Mutating a nanobody against holo-[acyl-carrier-protein] synthase

The target is holo-[acyl-carrier-protein] synthase from Oscillospiraceae: MLRCGCDIIEIERIKKSMEDPRFLQRVFTAGERDYFTQKNSAPQTVAGVFAAKEALVKLVGTGFRGLSFTDIEVVHTPQGKPYYRLAPRAAARLGDYEQLDLSISHDTGRAMAVAVCL

The starting binder is a nanobody (VHH): QVQLQESGGGLVQPGGSLRLSCAASGFTFSDYNMGWFRQAPGKEREFVAASDIIFRSTNYADSVKGRFTISTDNAKNTVYLQMNSLNSGDTAVYYCAALKFGFVPLSEAEYYDYWGQGTQVTVSS

This is the structural model for those sequences.
Amino acid sequence: MLRCGCDIIEIERIKKSMEDPRFLQRVFTAGERDYFTQKNSAPQTVAGVFAAKEALVKLVGTGFRGLSFTDIEVVHTPQGKPYYRLAPRAAARLGDYEQLDLSISHDTGRAMAVAVCL
Amino acid sequence: QVQLQESGGGLVQPGGSLRLSCAASGFTFSDYNMGWFRQAPGKEREFVAASDIIFRSTNYADSVKGRFTISTDNAKNTVYLQMNSLNSGDTAVYYCAALKFGFVPLSEAEYYDYWGQGTQVTVSS
Repeated sequence: MLRCGCDIIEIERIKKSMEDPRFLQRVFTAGERDYFTQKNSAPQTVAGVFAAKEALVKLVGTGFRGLSFTDIEVVHTPQGKPYYRLAPRAAARLGDYEQLDLSISHDTGRAMAVAVCL
Repeated sequence: QVQLQESGGGLVQPGGSLRLSCAASGFTFSDYNMGWFRQAPGKEREFVAASDIIFRSTNYADSVKGRFTISTDNAKNTVYLQMNSLNSGDTAVYYCAALKFGFVPLSEAEYYDYWGQGTQVTVSS
């Protein structure tokens, strides 16, 4: 069954949160933080990854409530295509699927992500 | 042993103010969103206010916006609720609660991990 979720977030909200170094540690995995460093910690990059986590949460609905932000990891291929990597407890709550895809985009003020699951 | 201890409740005249405090122990305070809920006799517990530790923002029920202010003191592991312009509809037992950061809406009581015993606020008519 086709499922989707999306999220949009103001980049300035993320930029403000990044003033506290604990924000990145609390919300993002070590792999995601390494990726941000490669992108000079640009707020739009961080906002896009956060929106991707929220998009998947919206796709699942209440099934992901109570999970840590780091149970959902956004990974990028060498070509820059993002995809999800889920901790075991998040994968268990999502269940079986044939395809899970992710797209992230931003402009000067906002970042958006769409998750699609089949 | 986790403890949340509310204080500062009491009797107040309409239009008056009270400041509630909630001292926390037994958990890493900086890992938790803190919230206030209230319950009037014969009614279900309702959301009042919460402090979002991740975005450093505050959320309020519509009925208290502009009158109530939530704040925290991380050095004292304490959350406060400043209540101004009180009216009879604010009469209730007020509960402090803690919710570990994550994918949860702060206004939903069922997700909160720890609860205080409550403090009575009574606004006399």

The site is largely helical. It includes a set of hydrophobic target residues (I9, F23, V27, F50, V57, F69 and I72), several charged ones (notably R13, E19, R22 and R26) and a loop running from R65 to S68. Numbering is sequential along each chain and follows no antibody scheme.

In the starting binder, CDR2 sets I54 and F55 against the hydrophobic surface, and its R56 pairs with target E19. CDR3 lies along the target loop, while S30 in CDR1 makes a backbone hydrogen bond to target R26.

All structures and binding outcomes here come from computation, and none has been measured. Each candidate is built on the best design so far, the template, and compared with it. Mutations always refer to the binder.

1. F101P replaces a CDR3 phenylalanine that rests against target R26 and F69. Predicted affinity rises, and this candidate becomes the template. The proline only grazes F69, but contacts appear elsewhere: binder D31 forms a salt bridge with target R26, binder I53 leans on the same arginine, and binder I54 makes a backbone hydrogen bond to target S17. Removing the ring may free R26 to engage CDR1 and CDR2, and proline may also steady CDR3.

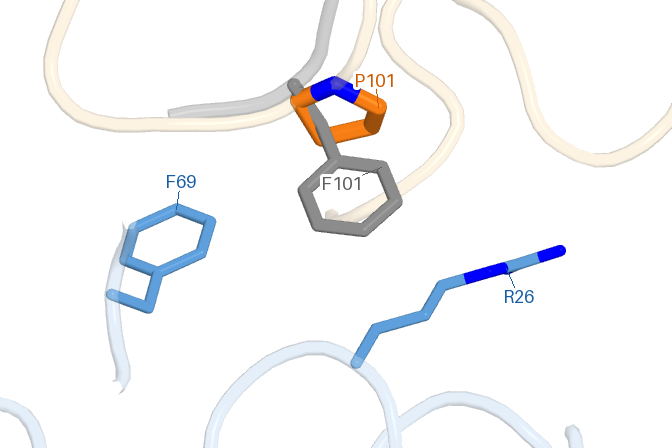
F101P beside target R26 and F69, with the old side chain in gray, the new one in orange and target residues in blue. These views use one predicted model apiece and draw its polar contacts as dashes; a bond that most other predictions lack is treated as absent in the text.

2. I53E/R56K changes two CDR2 residues. I53 contacts target R26, while R56 makes a salt bridge with target E19 and a hydrogen bond to the backbone of target K16. The result is a large predicted loss, and the binder can no longer be placed reliably. Glutamate near an arginine looks attractive on paper, but the nonpolar contact of isoleucine may matter more. Lysine also lacks arginine's reach, so either mutation could be responsible.

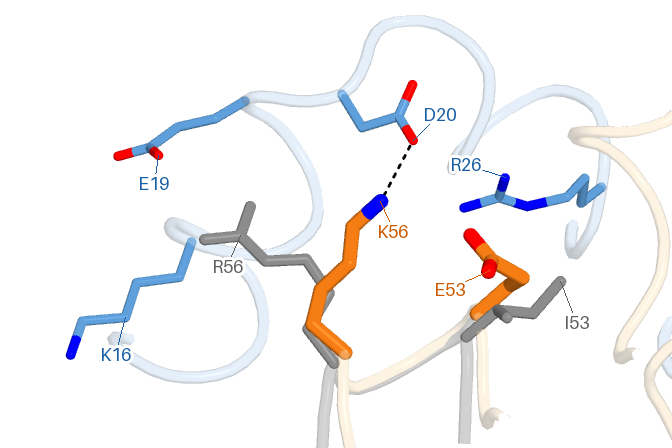
I53E/R56K with target K16, E19, D20 and R26.

3. I53P alters just the isoleucine that lies against target R26. Predicted affinity falls sharply, with no dependable model of the complex. Proline removes a backbone NH and restricts the chain, which could distort the CDR2 segment that presents I54 and F55.

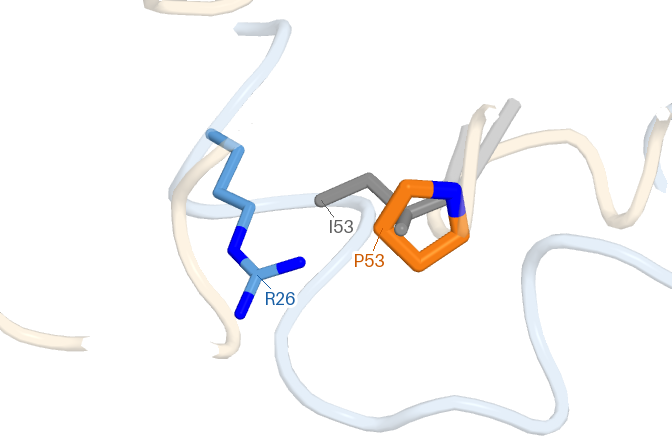
I53P next to target R26.

4. I54T/G102H involves both CDR2 and CDR3. I54 nestles among target F23, R26, V27 and F69, and G102 brushes target L67 and F69. The pair is computed to be strongly unfavorable, and the binding arrangement becomes uncertain. A smaller, more polar threonine probably suits that hydrophobic patch poorly, though its effect cannot be separated from the histidine's.

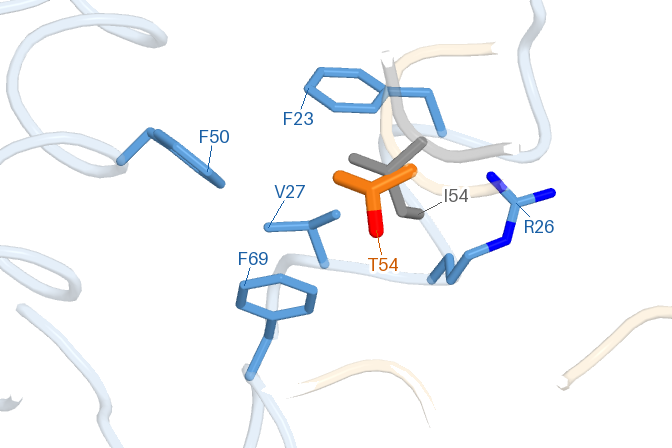
I54T among target F23, R26, V27, F50 and F69.

5. I53V/S57T/S107T shortens the isoleucine beside target R26 and adds a methyl group to two serines that have no lasting target contact. Predicted binding is greatly reduced. The valine still touches R26 and makes a backbone hydrogen bond to it, and neither threonine engages the target. Binder R56, however, leaves target K16 and E19 for a salt bridge with target D20. This suggests a rearranged CDR2, although the contacts hardly explain so large a loss.

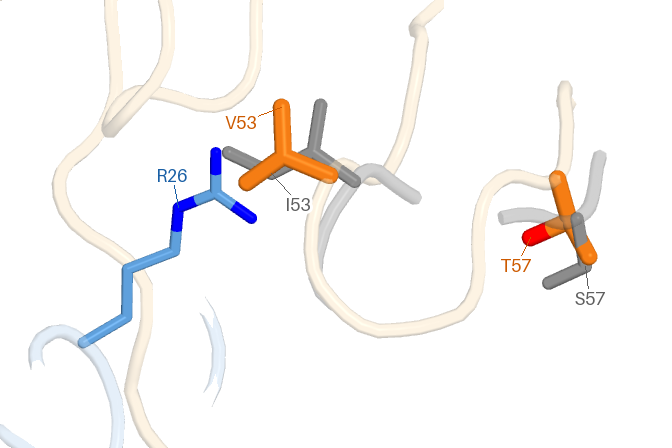
I53V/S57T with target R26.

6. F55D/F103N/V104L replaces two aromatic rings and a valine. F55 covers target I9, R13 and F50, and V104 touches target R65. F103 sits among target K53, V57, L67, S68, F69 and I72, with its backbone hydrogen bonded to that of target G66 and L67. Predicted affinity decreases steeply, and no trustworthy complex emerges. The likeliest reason is that small polar groups cannot stand in for rings on these mostly nonpolar surfaces.

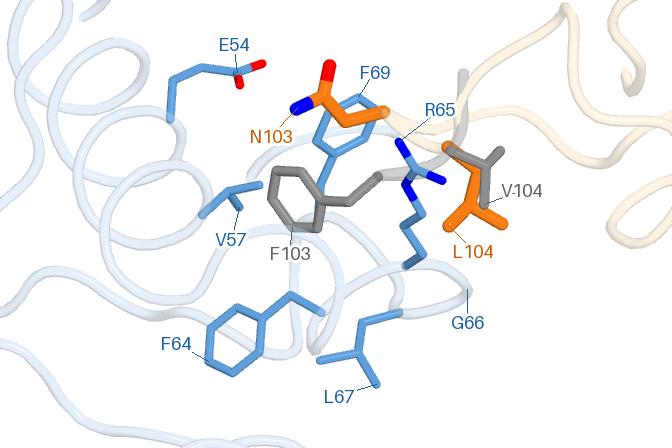
F103N/V104L, laid onto the template's pose, with target E54, V57, F64, R65, G66, L67 and F69.

7. G102E/V104I/Y111F stays within CDR3. G102 lightly touches target L67 and F69, V104 meets target R65, and Y111 lies over target R65 and G66. There is a large predicted loss, and the binder's position is unresolved. A new charge, added bulk and a missing hydroxyl arrive together, with no contacts to show which matters.

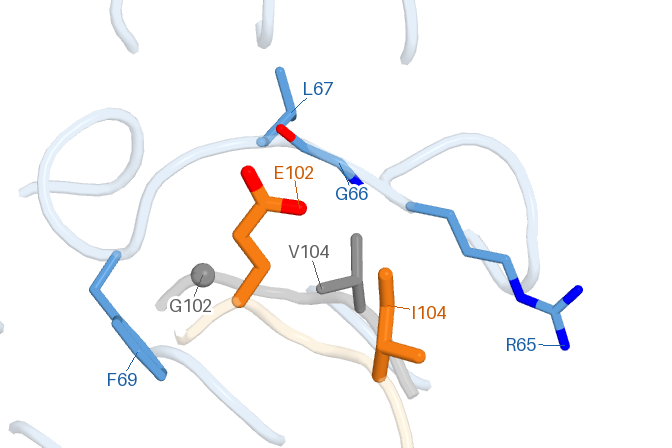
G102E/V104I near target R65, G66, L67 and F69.

8. S30R/D31A/G102A changes the glycine beside target L67 and F69 along with two CDR1 residues. S30 hydrogen bonds to target R22 and R26, and D31 forms salt bridges with both. Predicted affinity falls a long way, leaving no clear binding mode. Removing an acid and adding a base next to two target arginines plausibly turns attraction into repulsion, though G102A may contribute.

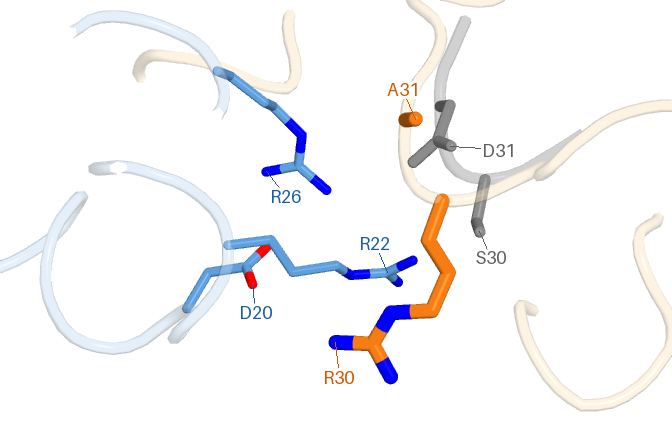
S30R/D31A with target D20, R22 and R26.

9. I54T/R56N combines the threonine at the target's F23, R26, V27 and F69 patch with replacement of the arginine that holds target K16 and E19. Predicted binding is reduced. The threonine keeps the backbone bond to target S17 and still meets F23 and F69, but loses R26 and V27. The asparagine finds no stable partner, and binder D31 loses its salt bridge to target R26. Both new side chains seem too short for the job. The loss is milder than in candidate 4, which hints that G102H adds to the damage there.

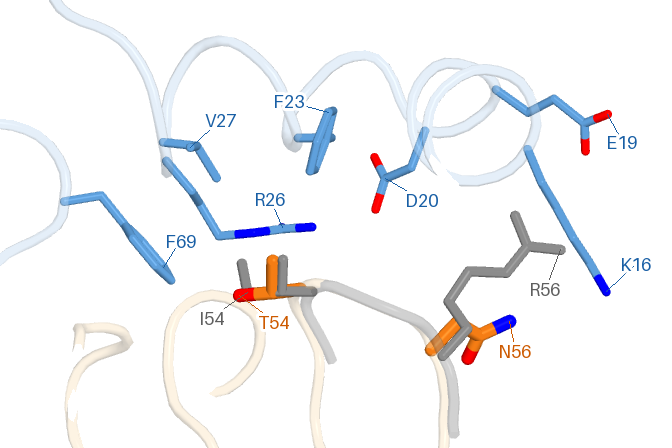
I54T/R56N with target K16, E19, D20, F23, R26, V27 and F69.

10. F55V swaps the ring over target I9, R13 and F50 for a small branched side chain. This single mutation is computed to be highly unfavorable, and the complex cannot be modelled with confidence. Hydrophobic character alone appears insufficient here. The position probably needs the reach and flat face of the ring.

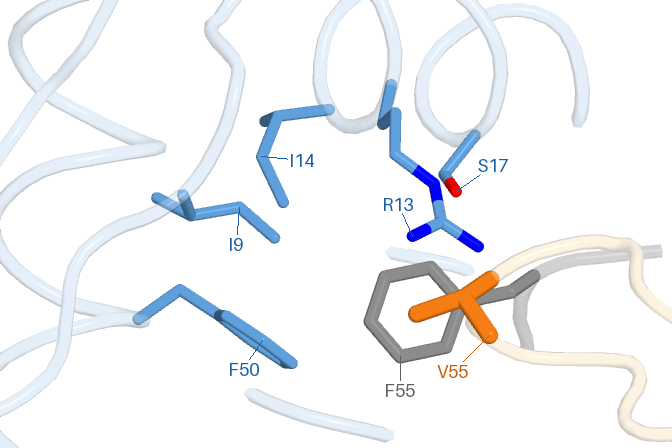
F55V with target I9, R13, I14, S17 and F50.

11. G102P/F103G replaces the glycine that skims target L67 and F69 and the phenylalanine lodged between the target loop and target K53, V57 and I72. Predicted affinity decreases greatly. The binder shifts, with the proline now against target V57, S68 and F69 and the new glycine making no lasting contact. Binder S30 loses its backbone bond to target R26, I53 its contact with that arginine, and I54 its bond to target S17. Such widespread changes suggest that F103 helps position the whole binder, although the proline could also drive the shift.

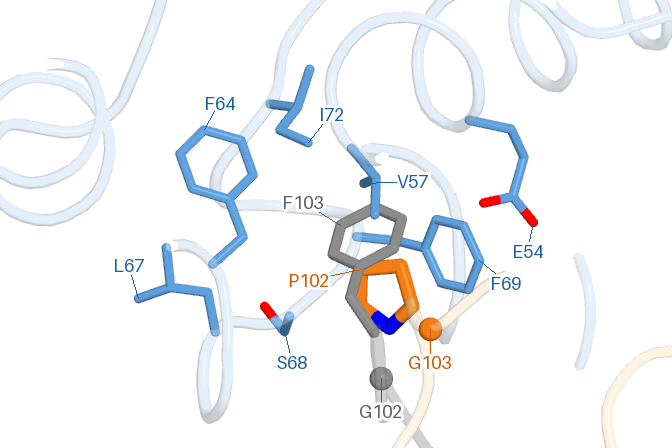
G102P/F103G with target E54, V57, F64, L67, S68, F69 and I72.

12. F55I/F103Y/P105V changes the ring over target I9, R13 and F50, the ring beside target V57, L67 and I72, and a proline resting on target R65. A large predicted loss follows, without a credible bound structure. Isoleucine may share valine's shortcoming at binder position 55, and a tyrosine hydroxyl may be hard to bury at 103, but neither effect is isolated.

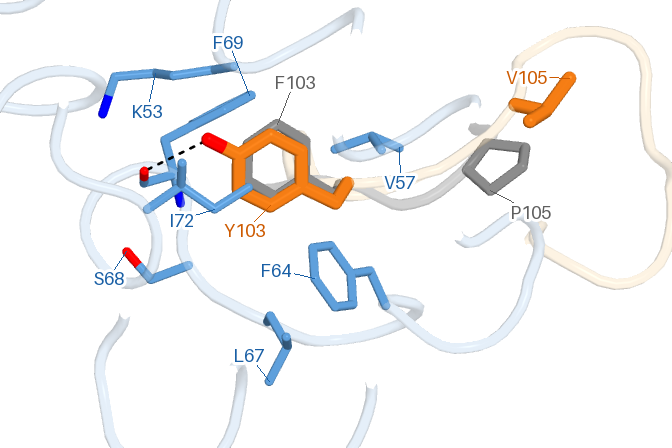
F103Y/P105V with target K53, V57, F64, L67, S68, F69 and I72.

13. P101R/V104I replaces the proline at the edge of target F69 and enlarges the valine against target R65. Predicted binding is much reduced, and the binder has no well-defined placement. Arginine at 101 would restore bulk and add positive charge near target R26, which could undo the benefit of F101P. V104I also appears in candidate 7 and may carry a cost of its own.

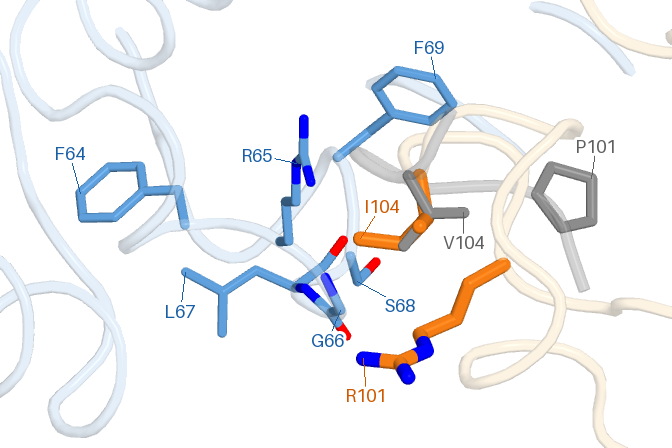
P101R/V104I, laid onto the template's pose, with target F64 through F69.

14. D31N/F55Q/Y111E spans all three CDRs. D31 pairs with target R22 and R26, F55 covers target I9, R13 and F50, and Y111 contacts target R65 and G66. Predicted affinity falls heavily, and the modelled complex is unreliable. Losing the F55 ring could be enough, judging by candidate 10, and neutralizing D31 may add to it.

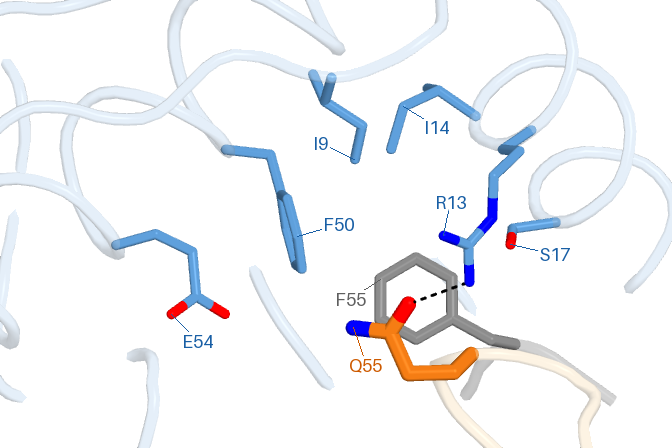
F55Q with target I9, R13, I14, S17, F50 and E54.

15. I54E puts an acid in place of the isoleucine surrounded by target F23, R26, V27 and F69. The predicted loss is large, with no convincing bound arrangement. Despite the nearby arginine, this patch is mostly nonpolar, and stripping water from a carboxylate to bury it there is probably too costly.

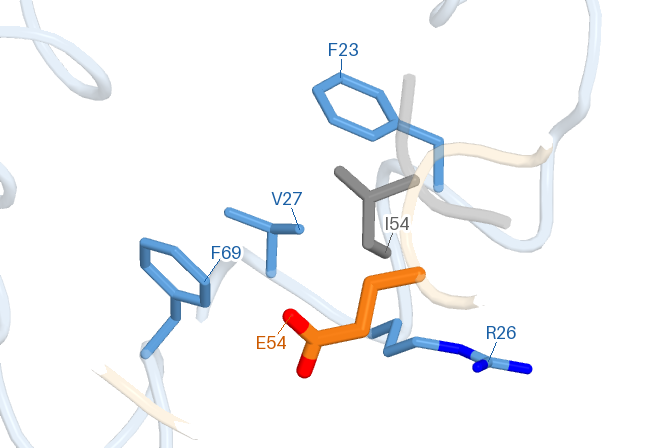
I54E among target F23, R26, V27 and F69.

16. G102S/V104G changes the residues on either side of binder F103. G102 has only glancing contact with target L67 and F69, and V104 rests on target R65. Predicted affinity increases, and both mutations enter the template. The serine lies against target G66, the new glycine hardly reaches R65, and binder E108 now settles against that arginine. Moving the glycine from 102 to 104 may let CDR3 follow the target loop more closely, but neither mutation can be credited alone.

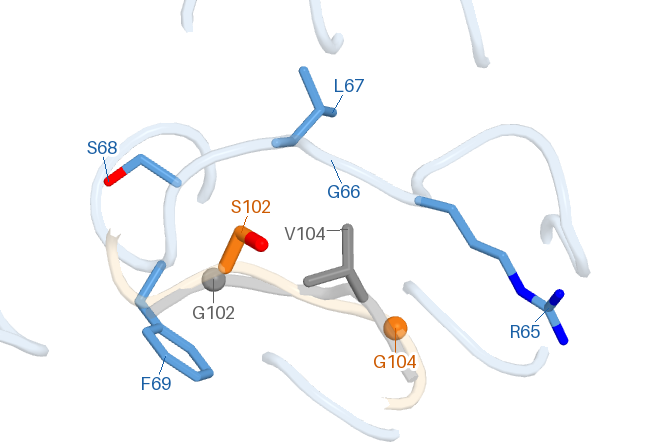
G102S/V104G along target R65, G66, L67, S68 and F69.

17. S30T/D31S alters CDR1, where S30 hydrogen bonds to target R22 and R26 and, in the current template, D31 forms a salt bridge with R26. The combination is computed to be strongly unfavorable. Threonine preserves both hydrogen bonds, whereas the serine at 31 scarcely meets R26. The missing salt bridge is the most plausible cause, consistent with the other candidates that remove D31.

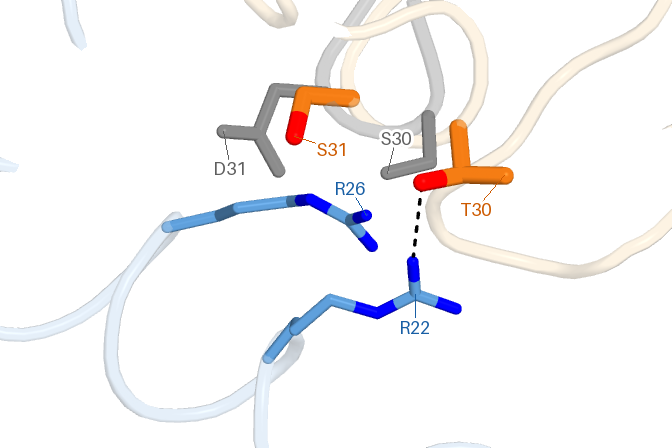
S30T/D31S with target R22 and R26.

18. S102Q/E108D/Y111H changes three residues facing the target loop. S102 touches target G66, while E108 and Y111 both lie against target R65, the glutamate also forming a salt bridge. Predicted binding is improved, and all three mutations are kept. Glutamine retains the G66 contact, aspartate keeps the salt bridge without the packing, and histidine meets both R65 and G66. The fit to the loop may be better, but these small differences do not clearly explain the gain.

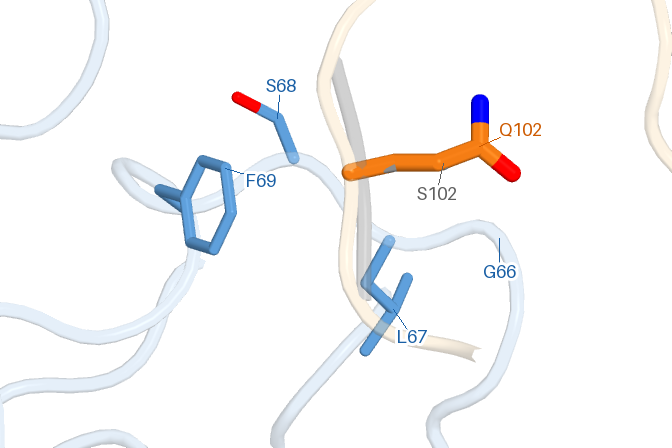
S102Q beside target G66, L67, S68 and F69.

The best design overall is candidate 18. Relative to the start it carries F101P/G102Q/V104G/E108D/Y111H, all in CDR3. Its predicted affinity is far higher, and its interface is modelled with confidence.

Its sequence is: QVQLQESGGGLVQPGGSLRLSCAASGFTFSDYNMGWFRQAPGKEREFVAASDIIFRSTNYADSVKGRFTISTDNAKNTVYLQMNSLNSGDTAVYYCAALKPQFGPLSDAEHYDYWGQGTQVTVSS

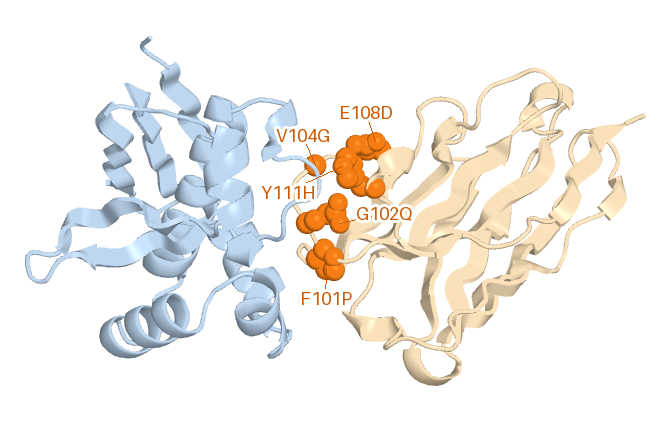
The whole final complex, with the target in pale blue, the binder in pale orange and side chains that differ from the start as orange spheres.

Against this target, the predictions favor a hydrophobic core made of binder I54, F55 and F103. Position 54 suits an aliphatic side chain long enough to span target F23, V27 and F69. Position 55 suits an aromatic ring over target I9, R13 and F50. At 103, the preference is for phenylalanine near target V57 and I72, with its backbone bonded to target G66 and L67, although this position is never mutated alone.

Around that core, they favor complementary polar groups: binder S30 and an acidic D31 facing target R22 and R26, binder R56 reaching target E19, and an acid at 108 facing target R65. Binder I53 is best left against target R26. The room for predicted gains lies in CDR3 around F103, with proline at 101 and, as a set, Q102, G104, D108 and H111.

The predictions argue against polar or charged groups in the core, replacing either ring, removing the acid at 31, and adding positive charge near target R26. Even conservative mutations in the CDR1 and CDR2 contact residues deserve caution, since every candidate that changes one loses predicted affinity.